Mutating a nanobody against an AraC family transcriptional regulator

The target, an AraC family transcriptional regulator from Eubacteriales (possibly a single domain of it): MRNFYVLATALDYIENNICNNFSLDVVAKVCSSSLSNLHKLFSYAFGYSIKDYIQRRRHSLACHDLVTTKMSILDIAIKYQYNSHEVFIRAFKKLRGESPSTYRKNHSLPNLYQS

The starting nanobody: QVQLVESGGGLVQPGGRLRLSCAASGFTYRIRLVQWYRQSPGTERELVAAILRLNGLTDYGDSVKGRFTISRDNAKTTVYLEMNSLKPEDTATYYCSAFANGKDYWGRGTQVTVSS

The two are predicted to dock like this:
Amino acid sequence: MRNFYVLATALDYIENNICNNFSLDVVAKVCSSSLSNLHKLFSYAFGYSIKDYIQRRRHSLACHDLVTTKMSILDIAIKYQYNSHEVFIRAFKKLRGESPSTYRKNHSLPNLYQS
Amino acid sequence: QVQLVESGGGLVQPGGRLRLSCAASGFTYRIRLVQWYRQSPGTERELVAAILRLNGLTDYGDSVKGRFTISRDNAKTTVYLEMNSLKPEDTATYYCSAFANGKDYWGRGTQVTVSS
């Protein structure tokens, strides 16, 4: 039962700070837990690491911004704390199989709402 | 304003069943965790069941495991506690709790009385 509260606190912090640079040590402190225990809890509850969770969430939010806003690819990379424009593009292609600009072109809101 | 409202309590015979509801309204932040607690006069509050909102993972207190089920409505902010095979020992005030944006929120409670 306390482990669920630790997980909920970690998720709350991560989601409220998803666009900010933060260390996993800060997450552990906010949860009043060790980093080792937090890693174990994430693996148990979700089947992947805290770092993987953050990466997946940032990617999902970047996809949303690509299709719902006019933000440049560079500004999206900066927003989600990628080290560079190139790092973002490579990571996006690895997860999606296409570039961010191609994804935007194929999935933009005008195309999604056309009958 | 933020509210949690429990309902579904009442008087039931041993072996009976009840379904409690916890309806959330006015939340501007995502609820991360919903928990059910219970308390009898002269005792400490006992954590009964919990559900993580992200993936629906649940956990239960040992005294209710196998008899109680916590669940959520996919379309609403309502969380349920299905209580089966009720015993006199389950008599208590049941409270819903929600965790959001670093804060715990509590309902006023609903009374469950199991007596023949």

The site was almost entirely helical. The nanobody's CDR2 lay against a hydrophobic patch formed by the target's F4, L7, A8, L11, A45, F46 and Y53, and reached M1 in a loop. CDR1 and CDR3 met the target's Y5 and A8 and the polar stretch of D12, E15 and N16.

All structures and binding outcomes here came from computation, and none was measured. Residues are numbered sequentially along each chain, without an antibody numbering scheme. Each mutant was made from, and compared with, the best design so far, called the parent.

1. The D59→S/F99→W mutant was predicted to bind far more weakly than the parent. Binder D59 had hydrogen-bonded to the backbone of target M1 and touched F4, while binder F99 lay across the target's Y5, A8, T9 and D12. The mutant could not be placed reliably. Serine may have been too short, or tryptophan too bulky for the helix surface.

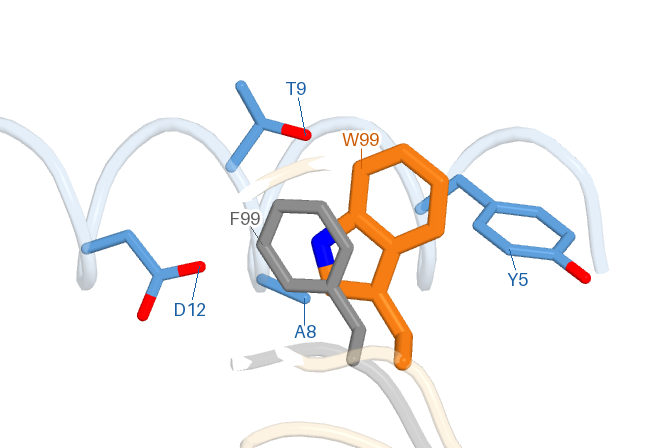
F99→W beside target Y5, A8, T9 and D12, with the old side chain in gray, the new one in orange and target residues in blue. In every panel, a dashed line is a polar contact in that particular model; the discussion ignores those that don't recur across predictions.

2. L52→G/L54→D greatly underperformed the parent in the predictions, and its position on the target was uncertain. Binder L52 had covered the target's F4, L7 and A8, and binder L54 its L11, F46 and Y53. Removing one side chain and putting a charge on the other probably left this hydrophobic patch without a partner.

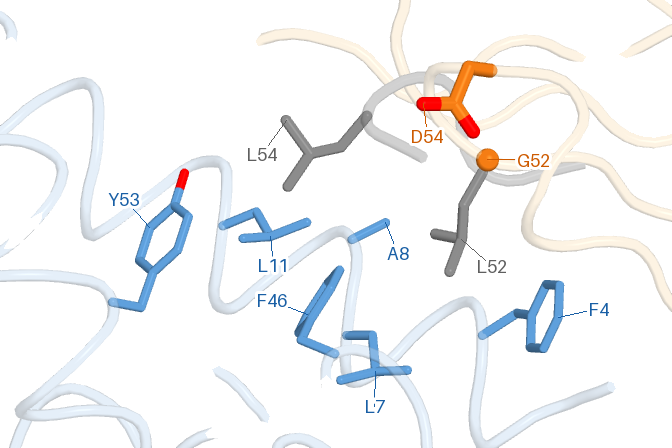
L52→G and L54→D, laid onto the parent's pose, with target F4, L7, A8, L11, F46 and Y53.

3. For predicted binding, L57→G/D59→R was very harmful. No dependable complex emerged. Glycine could not replace the packing of binder L57 against target F4 and A45, and arginine reversed the charge that had faced target M1. Either mutation could have been responsible.

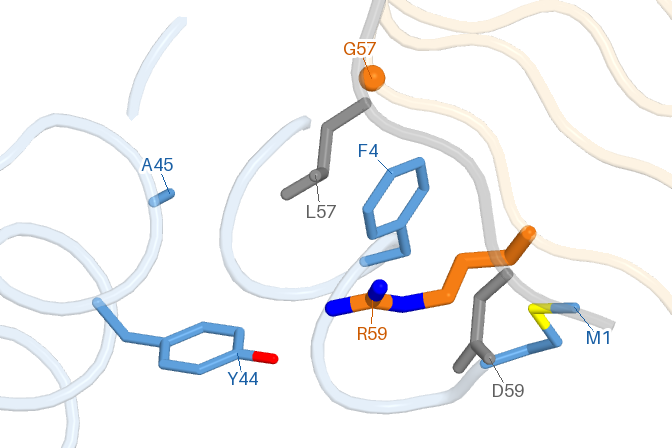
L57→G and D59→R with target M1, F4, Y44 and A45.

4. With L54→R/G102→Q/D104→Y, expected binding was much weaker, and the binding geometry was unresolved. Arginine brought a charge to the binder position that had faced target L11, F46 and Y53. Glutamine added bulk where the binder's backbone had bonded to target D12, and tyrosine replaced a hydrogen-bond partner of target Y5. Their effects could not be separated.

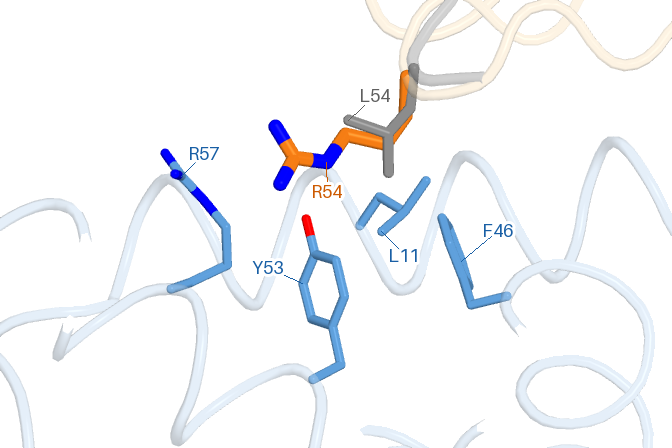
L54→R with target L11, F46, Y53 and R57.

5. L57→H/G102→S fell far short of the parent in modelled binding. Binder H57 still touched target F4 but traded A45 for Y44. Binder S102 kept the backbone hydrogen bond to target D12 and added another, while binder F99 lost its contact with D12. Histidine may have suited F4 less well than leucine, or serine may have strained the loop, but the contacts hardly explained so large a drop.

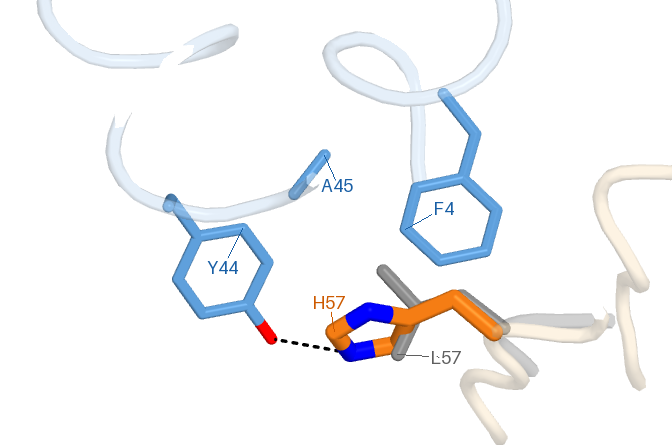
L57→H with target F4, Y44 and A45.

6. For computed binding, L52→Y/N101→R was strongly detrimental, leaving no trustworthy pose. Tyrosine may have been too large for the space that binder L52 filled among target F4, L7 and A8. Arginine also replaced binder N101, which had hydrogen-bonded to target N16 and, through its backbone, to D12.

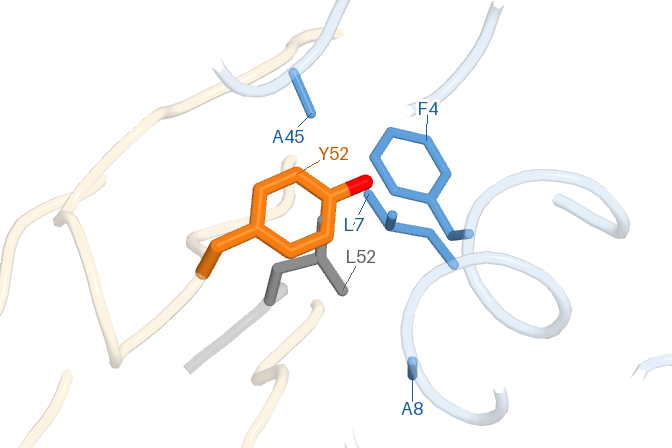
L52→Y with target F4, L7, A8 and A45.

7. The N101→I/G102→D/D104→N mutant was predicted to bind much less tightly, and it had no well-defined position. These CDR3 residues had supplied hydrogen bonds to target D12, N16 and Y5. An isoleucine side chain cannot bond to N16, and aspartate at binder 102 would bring negative charge near target D12, so either may have unsettled the loop.

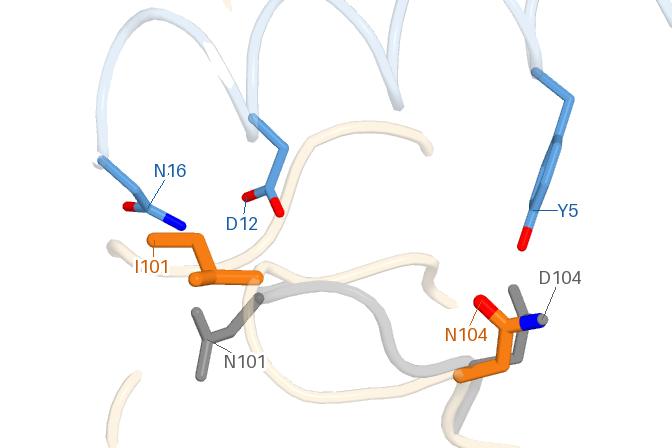
N101→I and D104→N, laid onto the parent's pose, with target Y5, D12 and N16.

8. L52→E/N101→H/G102→A was computed to perform far below the parent. The complex was again uncertain. Glutamate at binder 52 would face the nonpolar F4, L7 and A8 of the target, where burying a charge is costly. The other mutations altered the CDR3 segment that had bonded to target D12 and may have contributed.

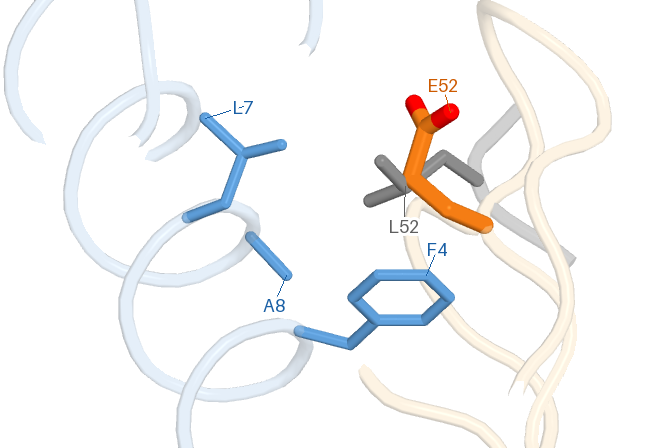
L52→E with target F4, L7 and A8.

9. For predicted binding, Y29→H/R32→I/L52→I was beneficial, and this mutant became the parent. Binder I32 gave up arginine's salt bridge with target D12 and its contact with E15, but kept touching A8 and D12 and reached L11. Binder R30 now formed a salt bridge with target E15, despite lying near the like-charged target R57. Binder I52 kept leucine's partners, and H29 only grazed target N16. Elsewhere, binder L57 gained target Y44, while binder L33 and L54 lost target F4 and L11, respectively. The new packing and salt bridge may have helped, though no single mutation could be credited.

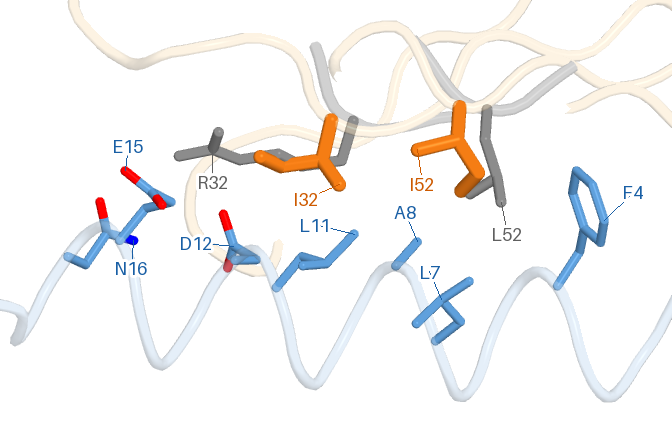
R32→I and L52→I with target F4, L7, A8, L11, D12, E15 and N16.

10. Against this new parent, the I32→P/F99→D mutant was expected to bind far more weakly. Binder P32 no longer reached target A8. Binder D99 merely brushed the like-charged target D12, where phenylalanine had covered Y5, A8, T9 and D12. The binder's side-chain hydrogen bonds to target N16 and Y5 also disappeared, as did the contact of framework L47 with target M1, suggesting a general loosening.

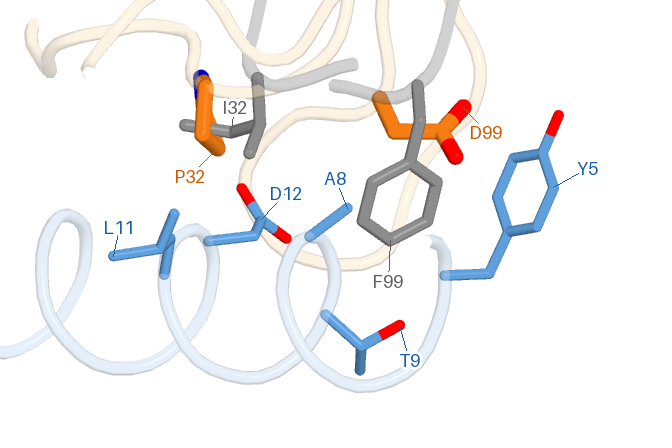
I32→P and F99→D with target Y5, A8, T9, L11 and D12.

11. R30→K/A100→E underperformed the parent in the modelling. Although lysine preserved the positive charge, binder K30 made no lasting contact, and the salt bridge to target E15 was lost. Binder E100, like the alanine before it, only skimmed target D12. The missing bridge was a plausible cause, as was the added negative charge near D12.

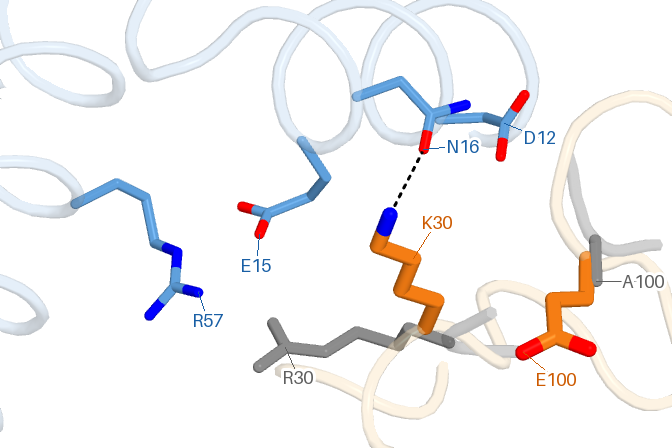
R30→K and A100→E with target D12, E15, N16 and R57.

12. For computed binding, I32→E/D59→E made little difference, and the parent was kept. Binder E32 touched target A8, L11 and D12 as isoleucine had, perhaps through the nonpolar stem of its side chain. Binder E59 preserved the hydrogen bond to the target M1 backbone and the packing on M1 and F4. Binder L33 and L54 regained target F4 and L11, while I52 lost target A8. Position 32 apparently did not require a hydrophobic residue.

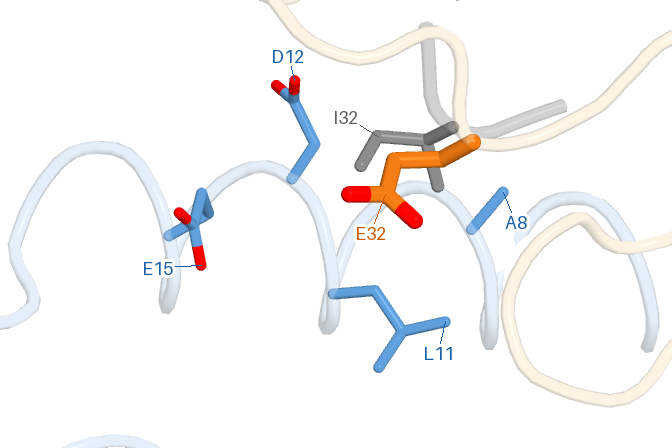
I32→E with target A8, L11, D12 and E15.

13. The I32→H/L33→Y mutant was predicted to bind much more weakly and could not be positioned with confidence. Binder I32 had rested on target A8, L11 and D12, and binder L33 on Y5 and A8. Rigid rings may have fitted poorly where CDR1 approached the helix so closely.

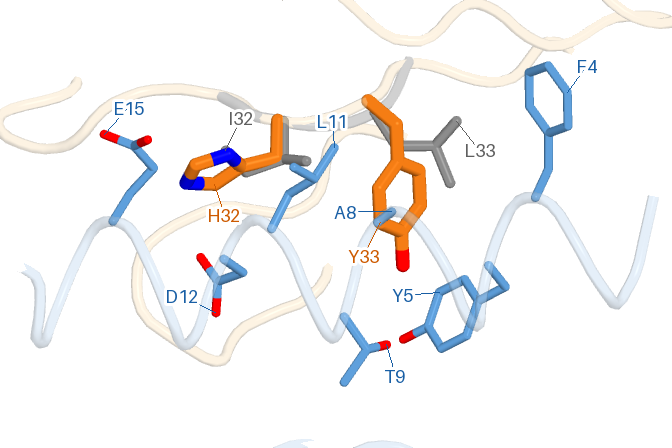
I32→H and L33→Y, laid onto the parent's pose, with target F4, Y5, A8, T9, L11, D12 and E15.

14. N101→S/D104→E trailed the parent in predicted binding. Binder S101 retained the backbone hydrogen bond to target D12 but lost the bond to N16. Binder E104 no longer bonded to or packed against target Y5. These contacts were lost with nothing gained in return, although which loss mattered, if either, was unclear.

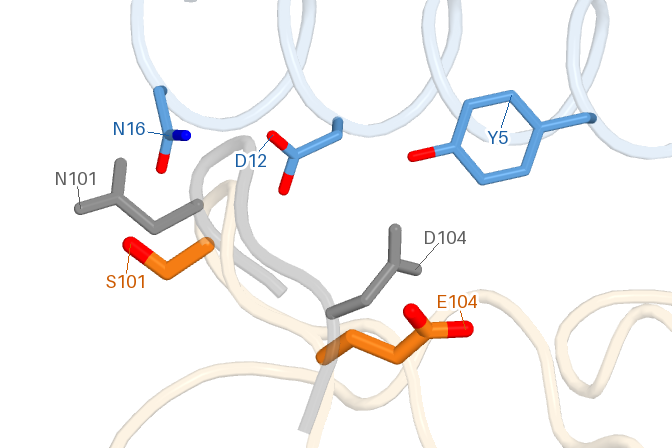
N101→S and D104→E with target Y5, D12 and N16.

15. For modelled binding, L33→I/L54→Y was very damaging. Binder I33 kept target A8 but exchanged Y5 for F4. Binder Y54 kept target F46 and Y53 and extended to R57. Meanwhile, binder I52 lost target A8, F99 lost target Y5, and D104 lost its hydrogen bond to Y5. The altered shapes may have tilted the nanobody away from that side of the helix.

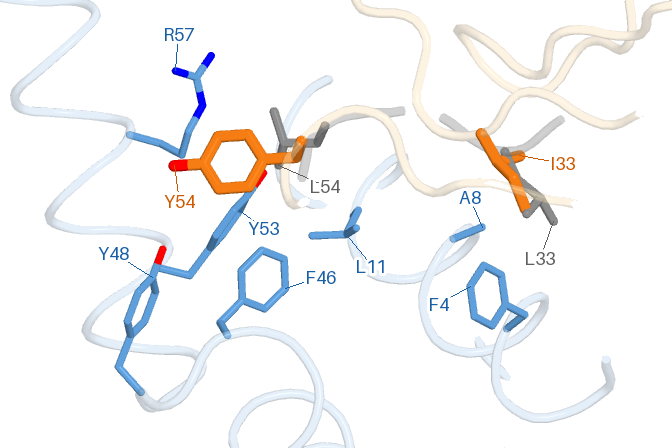
L33→I and L54→Y with target F4, A8, L11, F46, Y48, Y53 and R57.

16. The L54→I/F99→L mutant was predicted to bind more tightly and became the parent. Binder I54 kept target F46 and traded Y53 for L11, while the smaller L99 touched only target A8 and D12. Binder I52 gained target L11, L33 regained target F4, and I32 shifted from target L11 to E15. A closer fit of CDR2 on the hydrophobic patch may have been the reason. The gain came despite the loss of binder N101's hydrogen bond to target N16.

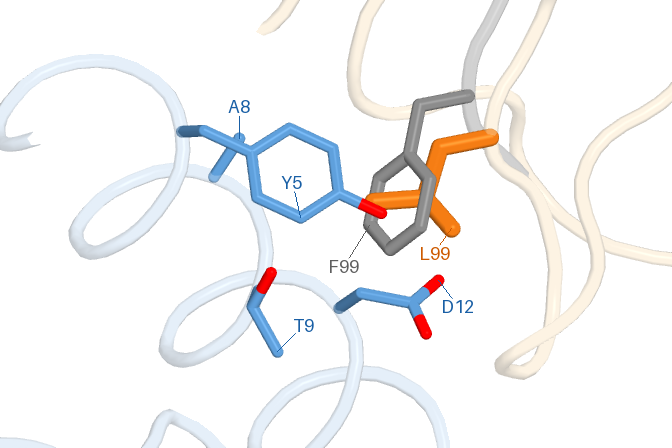
F99→L with target Y5, A8, T9 and D12.

17. I52→Y/D104→H performed far worse than this parent in the predictions, with no reliable pose. Binder I52 had nestled among target F4, L7, A8 and L11, and binder D104 had bonded to target Y5. As in mutant 6, tyrosine at 52 may have been too large, although it was never tested alone.

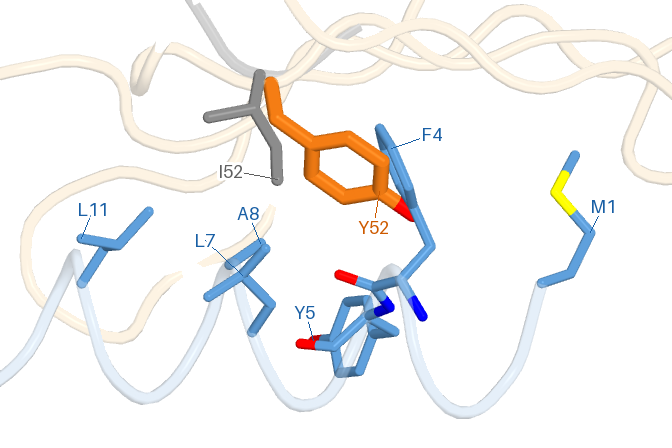
I52→Y, laid onto the parent's pose, with target M1, F4, Y5, L7, A8 and L11.

18. For expected binding, I52→L/L99→F, which restored two starting residues, was harmful. Binder L52 kept target L7 and L11 but lost F4 and A8. Binder F99 regained target Y5 and T9, and N101 bonded to target N16 again. However, binder R30 lost its salt bridge with target E15, I32 moved from target E15 to L11, and I54 from target L11 to Y53. The broader CDR3 contact apparently did not make up for these shifts in CDR1 and CDR2.

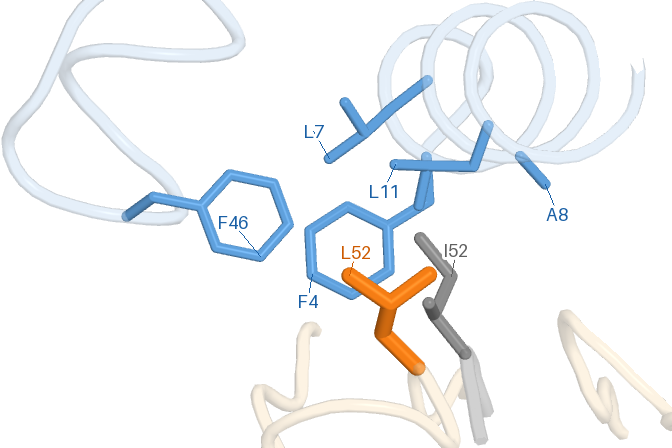
I52→L with target F4, L7, A8, L11 and F46.

19. The R53→L/D104→F mutant was predicted to bind more tightly and replaced the parent. Neither binder L53 nor F104 made a persistent contact with the target, and the hydrogen bond to target Y5 was gone, so that bond was evidently dispensable here. Binder R30 added packing on target E15 and I32 regained target L11, while I52 lost L11 and L99 lost target A8. The contacts did not clearly explain the gain, which may have come indirectly through loop shape.

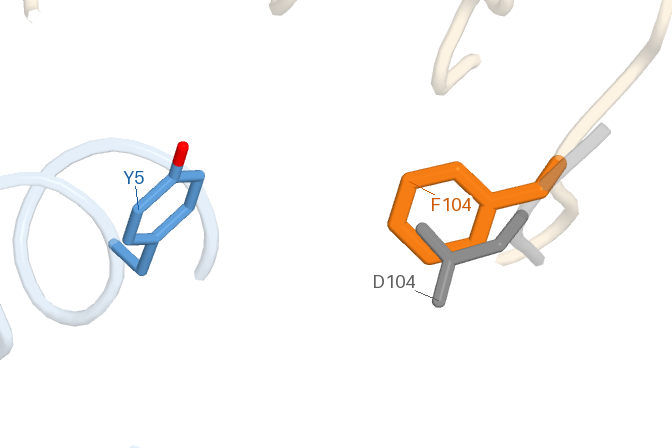
D104→F with target Y5.

Mutant 19 was the best design overall and was predicted to bind far better than the starting nanobody, with a confidently modelled interface. It carried Y29→H/R32→I/L52→I/R53→L/L54→I/F99→L/D104→F.

Its sequence: QVQLVESGGGLVQPGGRLRLSCAASGFTHRIILVQWYRQSPGTERELVAAIILINGLTDYGDSVKGRFTISRDNAKTTVYLEMNSLKPEDTATYYCSALANGKFYWGRGTQVTVSS

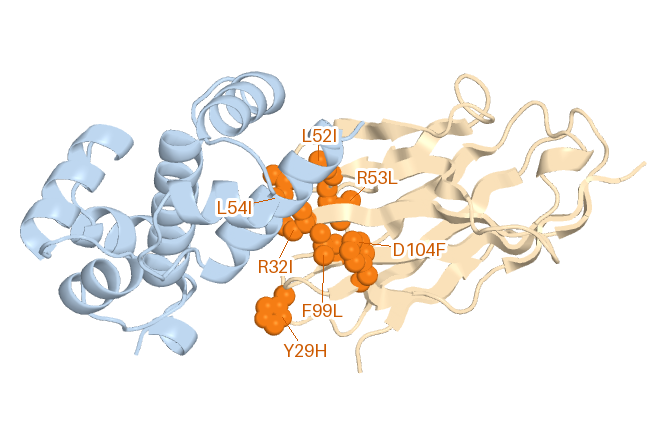
The whole final complex, with the target in pale blue, the nanobody in pale orange and the side chains that differ from the start as orange spheres.

Against this target, the predictions favored medium-sized aliphatic side chains over the hydrophobic patch. Binder I52 covered target F4, L7 and A8, and I54 covered target L11 and F46. Binder L33 and L57 also packed on target F4, with L33 reaching Y5 and A8 and L57 reaching Y44. Binder N55, never mutated, bonded to the backbone of target A45, and either acidic residue appeared acceptable at binder 59, next to target M1.

Along the polar stretch, the predictions favored binder R30 paired with target E15, and N101 and G102 offering backbone hydrogen bonds to target D12. The best design had isoleucine at 32 and leucine at 99, though glutamate at 32 was tolerated. It needed neither a salt bridge to target D12 nor side-chain hydrogen bonds to target Y5 and N16.

The predictions disfavored mutants with charges or tyrosine at binder 52 or 54, glycine at 52 or 57, histidine at 57, proline or histidine at 32, tryptophan or aspartate at 99, or any tested replacement of R30, L33, N101 or G102. Because every mutant combined mutations, these preferences are inferences from combinations, and real binding remains unknown.